Side-chain requirements of a nanobody against a DUF3908 family protein

A phenylalanine on a helical stretch of the DUF3908 family protein from Bacillales is the most distinctive residue of the site considered here. With the tyrosine beside it, it forms an aromatic patch, preceded in the sequence by basic residues and followed by acidic ones. The binder is a nanobody, and both chains are numbered sequentially, without an antibody numbering scheme. The effect of each replacement is inferred from a modelled interface, so structures and outcomes alike are computed rather than measured.

Target sequence: MEITYSEFLEGMKRLGFYNSDIEDQYYSLNDIVDESKILHFYPKNYLFKDKPFNEAQIFLFEKEKIRIISFLEGGYVSIINRTLNTVLRVELLHKNRGSSSLTLYFDDGDTYFLDSKLDSVSHNFKLQEVILAIYKYL

Starting nanobody sequence: QLQLVESGGGLVQAGGSMRLSCAASGFISDYVFGWHRQAPGKQRELVAKIDGDDIFDDDSVKGRFTISRDNTKNTVYLQMNSLKVEDTAVYYCAARNREERPREIYWGQGTQVTVSS

Backbone model:
């Protein structure tokens, strides 16, 4: 199974039948995000059976920016755009046939952590592939 | 209050086809519709959804089931092809208003689909 923005949107369509906040957020993403510009997609707190959707956070890596998207109560979507030139340091920890983590340090002191093992129950190797692709892109 | 009545279920051999209908008591243009199924001992699951032109199909039925609607007849359909024994379930039509808050889901009574080997 692929871990893609398109598959994430399909999950939102399913959940949105029951939850109006998720439905509103799905249509808000369609208003704002151009899927054709996404180079890499990384989900946090999503690939878990027991985590509510409002804990999910997604990273969209585009040509000149990173979009960090959270799903808030009341049907709101929070989108933080980070221009790529504001990334001060990138730290990769990688073990072949193990796991990978990527830490992004921004010039305002914010830090983001992507971890192939901690960010899913059963998708470690697929997330590892995505982390390596993001690292090579940055 | 939208009322929903399913029909078209019954017994079918594996590999066969069946069409379910969901007749609504009023205009359906403002509603999102979903077909759900509940197999014995399992939880009810969404198998297909239609919201205007937006269609969702669950992976377990993708390519085999097609949801559609006829607004002039206030009816939603589920065309089921290449049926498998594991498709045996009670199938429920569900609807909710696109704009209504808080969300309320209206359910039909269900129709049995039995796929024999």
């Amino acid at each position: 199974m692929e871990i893609t923005y398109s598959e994430f949107l399909e999950g939102m369509k399913r959940l949105g039948f029951y939850n109006s906040d998720i439905e509103d957020q799905y249509y808000s993403l369609n208003d704002i995000v151009d899927e054709s510009k996404i180079l890499h997609f990384y989900p946090k707190n999503y690939l878990f059976k027991d985590k509510p959707f409002n804990e999910a956070q997604i990273f969209l890596f585009e040509k000149e920016k990173i979009r960090i998207i959270s799903f808030l109560e009341g049907g709101y979507v929070s989108i933080i755009n980070r221009t790529l030139n504001t990334v001060l340091r990138v730290e990769l920890l990688h073990k072949n046939r193990g796991s990978s983590s990527l830490t992004l340090y921004f010039d305002d002191g914010d830090t983001y952590f992507l971890d192939s093992k901690l960010d899913s129950v059963s998708h470690n190797f697929k997330l590892q592939e995505v982390i390596l692709a993001i690292y090579k892109y940055l | 209050q939208l009322q929903l009545v399913e029909s078209g279920g019954g017994l079918v051999q594996a590999g066969g086809s069946m069409r379910l209908s969901c007749a609504a008591s009023g205009f359906i243009s403002d509603y999102v519709f979903g077909w759900h199924r509940q197999a014995p001992g399992k939880q009810r699951e969404l198998v297909a959804k239609i919201d205007g032109d937006d269609i969702f199909d669950d992976d377990s039925v993708k390519g085999r089931f097609t949801i559609s609607r006829d607004n002039t007849k206030n009816t939603v359909y589920l065309q089921m092809n290449s049926l498998k024994v594991e498709d045996t379930a009670v199938y429920y039509c569900a609807a909710r208003n696109r704009e209504e808050r808080p969300r309320e889901i209206y359910w039909g009574q269900g129709t049995q689909v039995t796929v024999s080997s």

In the starting model, the target's F17 is surrounded by the binder's V32, H36, L46, K49, A94, R96 and I105. On the basic side, binder F56 lies against target K13 and R14, and binder D58 forms a salt bridge with R14. On the acidic side, arginines of the binder's CDR3 loop pair with target E23 and D24. This is the initial working design, and each variant is made from, and compared with, the working design of the moment.

The first variant combines K to D at position 49 with A to L at position 94, and is predicted to destabilize the complex severely. Both original residues touch target F17, and the lysine, in CDR2, also hydrogen-bonds to the backbone of target K13. The variant has no reliable pose. Aspartate lacks lysine's reach and cannot donate that bond, while leucine may crowd the ring, but their effects cannot be separated.

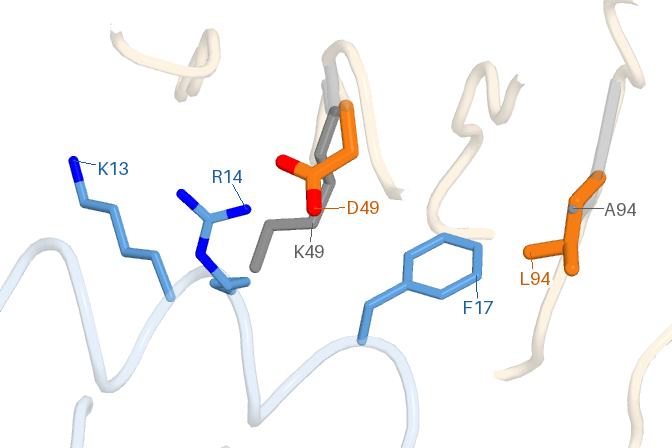
K to D at position 49 and A to L at position 94, laid onto the earlier pose near target K13, R14 and F17, with old side chains gray, new ones orange and target residues blue. Only one of the repeated predictions is pictured each time, with dashes for its possible hydrogen bonds; the description keeps to bonds found in a majority of the models.

Pairing D to Y at position 57 with R to N at position 103 is predicted to strengthen binding. Binder R103 bonds to the backbone of target G16 and F17, rests against Y18 and S20, and pairs with E23. The shorter asparagine instead hydrogen-bonds to the backbone and side chain of target S20. Position 57, previously without a steady partner, now grazes target E10. A neutral amide may suit the serine, and removing an aspartate near E10 may also help. Both replacements enter the working design.

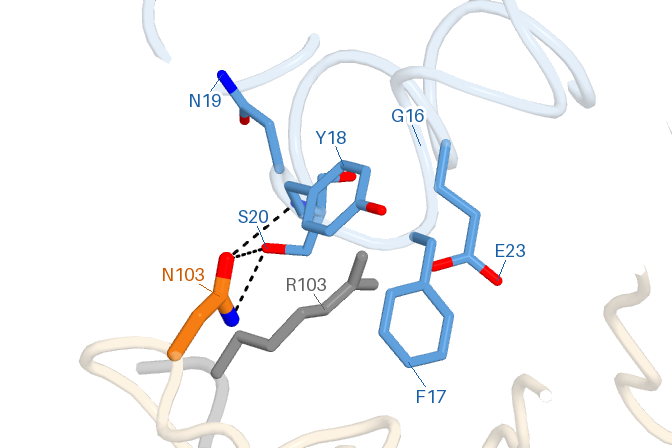
R to N at position 103, with target G16 through S20 and E23.

A variant with R to N at position 98 alone underperforms badly in silico and is set aside. This CDR3 arginine has no persistent contact with the target, yet without it the complex cannot be modelled with confidence. The contacts do not explain the loss.

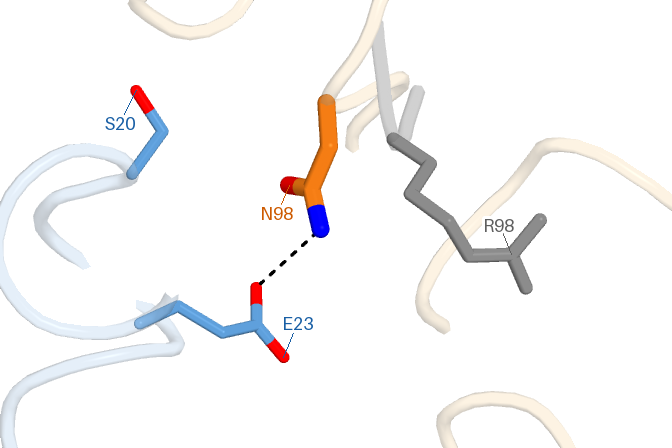
R to N at position 98, near target S20 and E23.

Together, F to L at position 33, D to E at position 51 and D to N at position 58 are predicted to be highly damaging. Binder F33 only brushes target F17, D51 hydrogen-bonds to target Y27 while sitting near the like-charged E23, and D58 pairs with target R14. No dependable pose emerges. Glutamate retains the unfavorable charge at 51 and asparagine removes a complementary one at 58, so either could contribute, as could the change at 33.

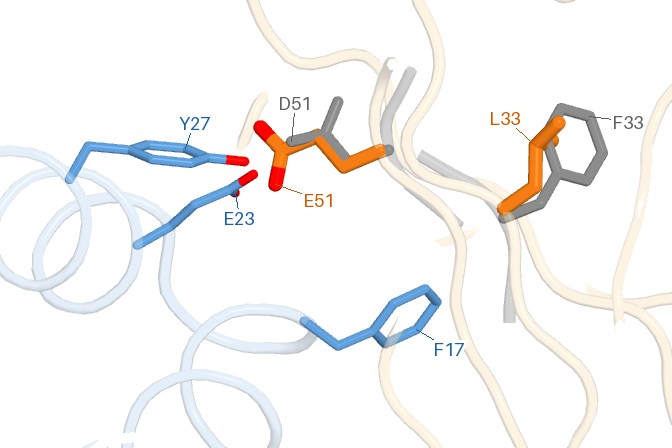
D to E at position 51 and F to L at position 33, overlaid on the earlier pose with target F17, E23 and Y27.

With D to S at position 51, the nanobody is predicted to bind better. The aspartate's bond to target Y27 gives way to a serine hydrogen bond with target E23, so a small neutral hydroxyl probably turns a repulsive neighbor into a partner. Elsewhere, binder L46 gains a backbone hydrogen bond to target R14 and contact with F17. The serine is carried forward.

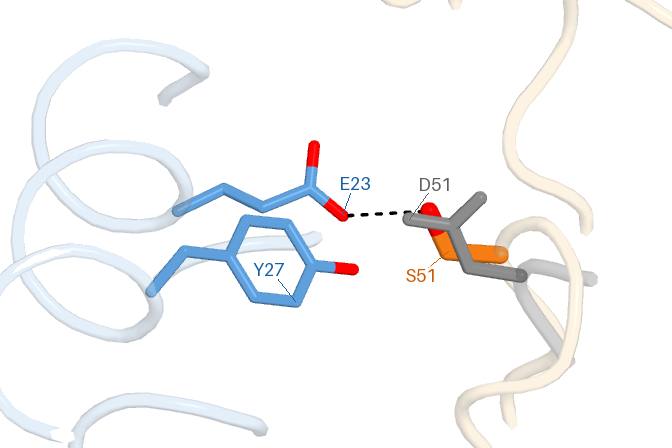
D to S at position 51, beside target E23 and Y27.

On this new background, R to N at position 98 is predicted to be tolerated, with essentially no change. The arginine now lightly touches target S20 and E23, and the asparagine keeps only the touch on S20. The contrast with the earlier attempt shows that a replacement's computed effect can depend on the rest of the sequence. The working design keeps its arginine.

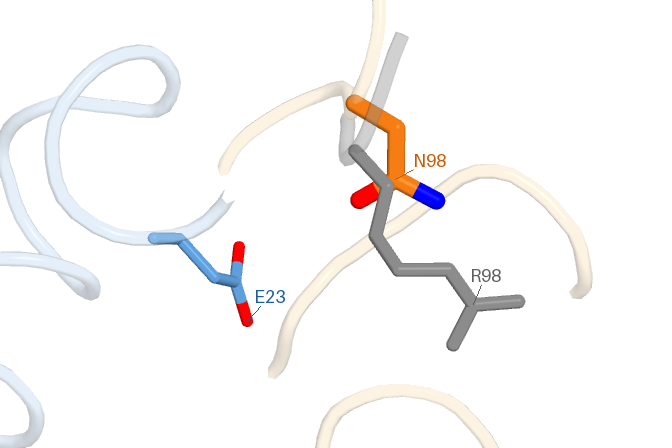
R to N at position 98, shown with target E23.

Replacing G with V at position 34 is predicted to weaken binding greatly. This CDR1 glycine makes marginal contact with target F17, and the valine variant cannot be placed reliably. The absence of a side chain plausibly leaves room for the ring or for the binder residues around it, room that a branched side chain would take away.

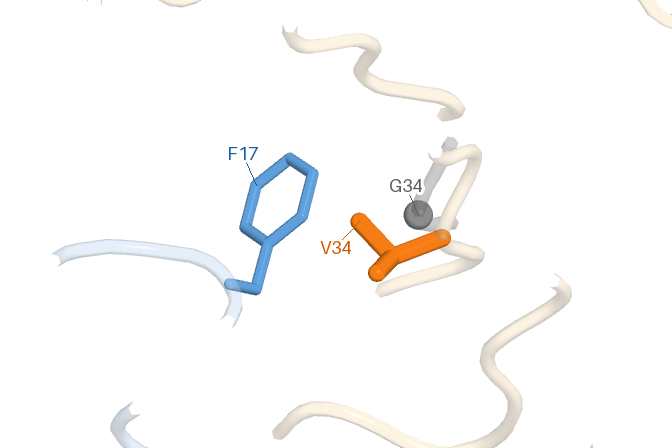
G to V at position 34, next to target F17.

The combination of F to E at position 56 and R to K at position 96 is predicted to bind far worse. Binder F56 lies along target K13 and R14, while R96 bonds to the backbone of target G16 and F17, contacts F17 and S20, and pairs with E23. The variant's pose is uncertain. Glutamate matches the basic patch in charge but gives up aromatic packing, and lysine keeps arginine's charge without its broad hydrogen-bonding group. Either loss could be responsible.

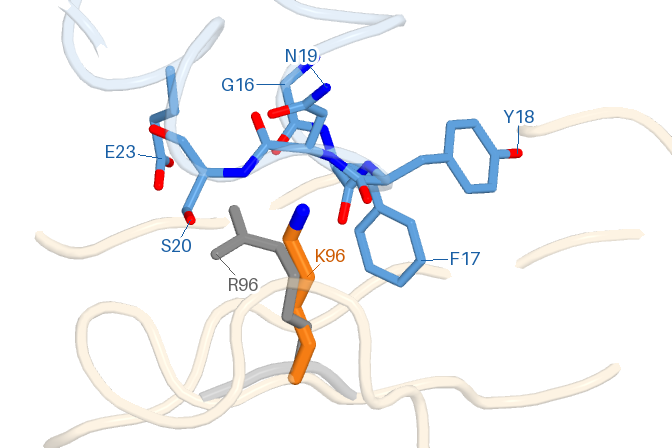
R to K at position 96, superimposed on the earlier pose with target G16 through S20 and E23.

A variant carrying I to P at position 55, R to N at position 98 and E to K at position 104 outperforms the working design in silico. The contacts offer little explanation. Position 55 trades a backbone hydrogen bond with target K13 for a light touch, position 98 again grazes only target S20, and binder R101 loses its salt bridge with target D24. Neither residue at 104 has a steady partner. Proline might stiffen CDR2, and lysine might suit the target's acidic surface from a distance, but neither is tested alone. All three are retained.

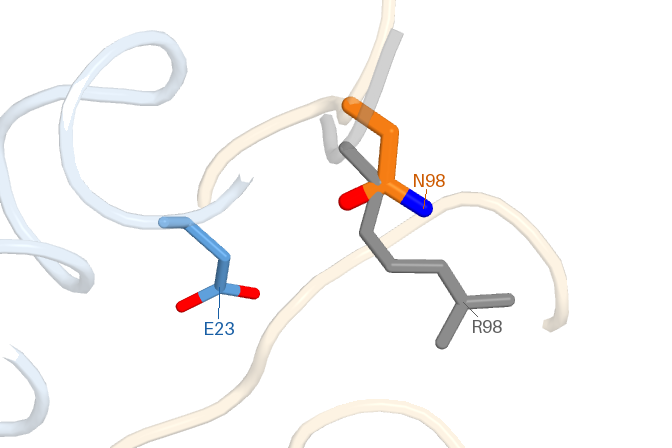
R to N at position 98, in the vicinity of target E23.

Introducing F to L at position 33, S to N at position 51 and P to I at position 55 is predicted to destabilize the complex markedly. The edited positions behave much as before: 33 grazes target F17, 51 bonds to target E23, and 55 grazes target K13. Binder L46, however, loses its backbone bond to target R14. This may reflect a shift in how the nanobody sits, though it hardly accounts for so large a drop.

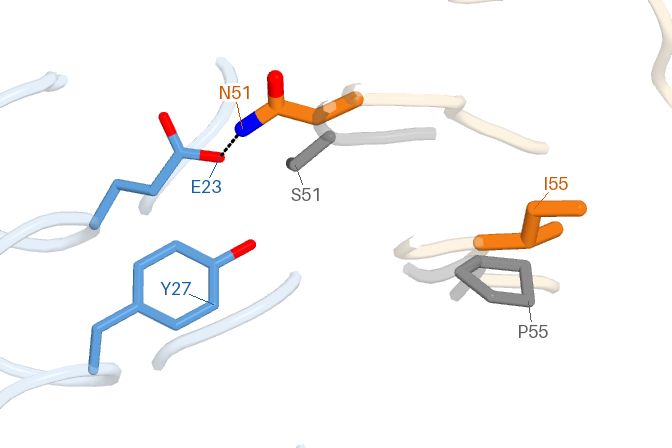
S to N at position 51 and P to I at position 55, with target E23 and Y27.

The single replacement P to D at position 102 is predicted to be advantageous. Neither residue contacts the target steadily, and the differences appear elsewhere. Binder V32 gains contact with target E23, binder K49 with target K13, and binder R96 with target Y18, although R96 gives up its salt bridge to E23. The benefit is presumably indirect, perhaps because CDR3 settles differently without the proline. The aspartate joins the working design.

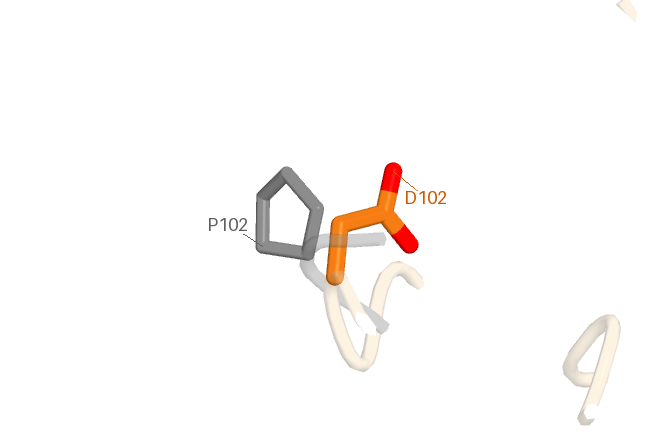
P to D at position 102, with no target residue close enough to be drawn.

The reversion S to D at position 51 is predicted to weaken binding sharply. Serine here bonds to target E23 and rests against Y27, whereas the aspartate variant yields no trustworthy pose. This agrees with the earlier inference that a negative charge beside E23 is unfavorable, and serine stays.

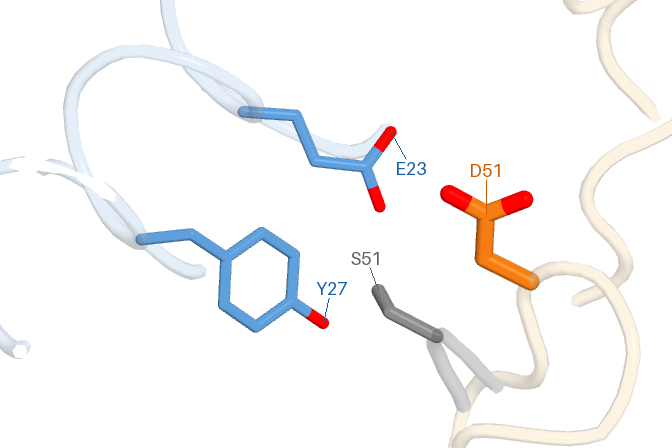
S to D at position 51, beside target E23 and Y27.

Made on its own, R to K at position 96 is predicted to be severely damaging. The arginine hydrogen-bonds to the backbone of target G16 and F17 and lies along the stretch from F17 to S20. With lysine, no convincing complex forms in the model. Since the charge is unchanged, the likely requirement is the flat guanidinium group, which can donate hydrogen bonds in several directions while packing against the target.

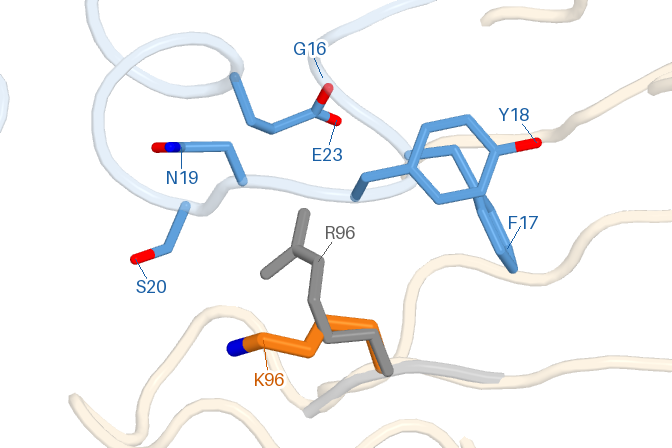
R to K at position 96, laid onto the earlier pose among target G16, F17, Y18, N19, S20 and E23.

With R to L at position 96 and N to Q at position 103, the nanobody underperforms by a wide margin in silico. Its placement is again unreliable. A leucine side chain cannot supply the arginine's bonds to the target backbone. Binder N103 contacts target N19 and bonds to S20, an arrangement that the longer glutamine may overshoot. Loss of the arginine could suffice, however, so little can be concluded about glutamine.

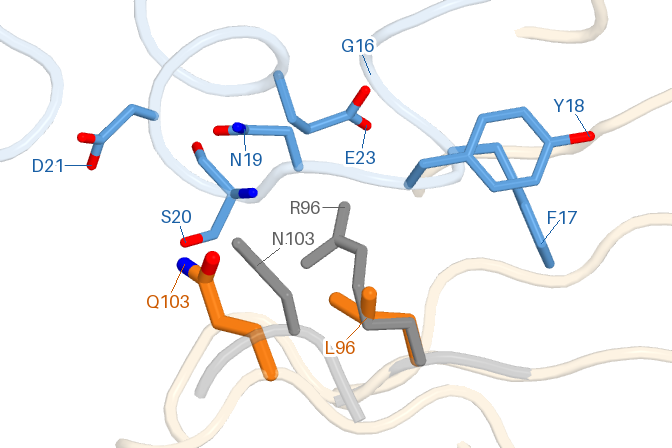
R to L at position 96 and N to Q at position 103, overlaid on the earlier pose with target G16 through D21 and E23.

A variant with D to E at position 54, P to E at position 55 and A to D at position 95 is predicted to bind much worse. Binder D54 forms a salt bridge with target K13 and both bonds to and rests on Y27, P55 has a backbone hydrogen bond with target K13, and A95 skims target F17. The new contacts cannot be read with confidence. A longer acid may spoil the fit at 54, losing proline may loosen CDR2, and a charge at 95 may be costly to bury. None is kept.

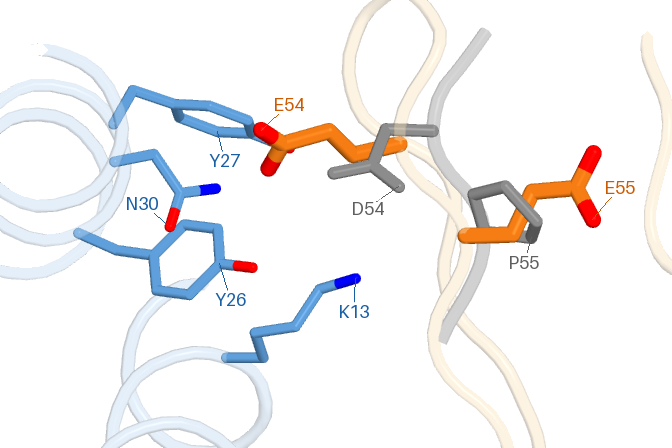
D to E at position 54 and P to E at position 55, superimposed on the earlier pose with target K13, Y26, Y27 and N30.

The best design overall carries D to S at position 51, I to P at position 55, D to Y at position 57, R to N at position 98, P to D at position 102, R to N at position 103 and E to K at position 104. It is predicted to bind far better than the starting nanobody, and its interface is modelled with confidence.

Final nanobody sequence: QLQLVESGGGLVQAGGSMRLSCAASGFISDYVFGWHRQAPGKQRELVAKISGDDPFYDDSVKGRFTISRDNTKNTVYLQMNSLKVEDTAVYYCAARNNEERDNKIYWGQGTQVTVSS

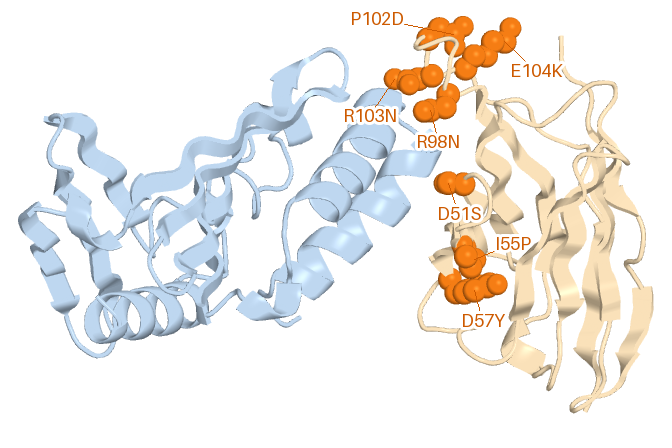
The whole final complex, with the target pale blue, the binder pale orange and side chains that differ from the start as orange spheres.

The predictions favor a binder that encloses target F17 without crowding it. Binder V32, H36, L46, K49, A94 and I105 line that ring, with H36 and I105 also engaging target Y18, and glycine is strongly preferred to valine at 34. Position 96 calls for arginine, which reaches the target backbone and for which lysine is no substitute. On the basic side, the favored design sets the aromatic F56 against target K13 and R14 and pairs them with aspartates at 54 and 58, although these positions are only ever changed in combination.

On the acidic side, the predictions favor a small neutral hydrogen-bond donor at 51, facing target E23. In the final model, binder N98 and N103 offer short polar side chains around target S20, while binder K49 pairs with target E23 and binder R101 with target D21 and D24. Positions without direct contact also deserve attention, since aspartate is preferred to proline at 102. The clearest things to avoid are a negative charge at 51, branched bulk at 34 and the loss of arginine at 96.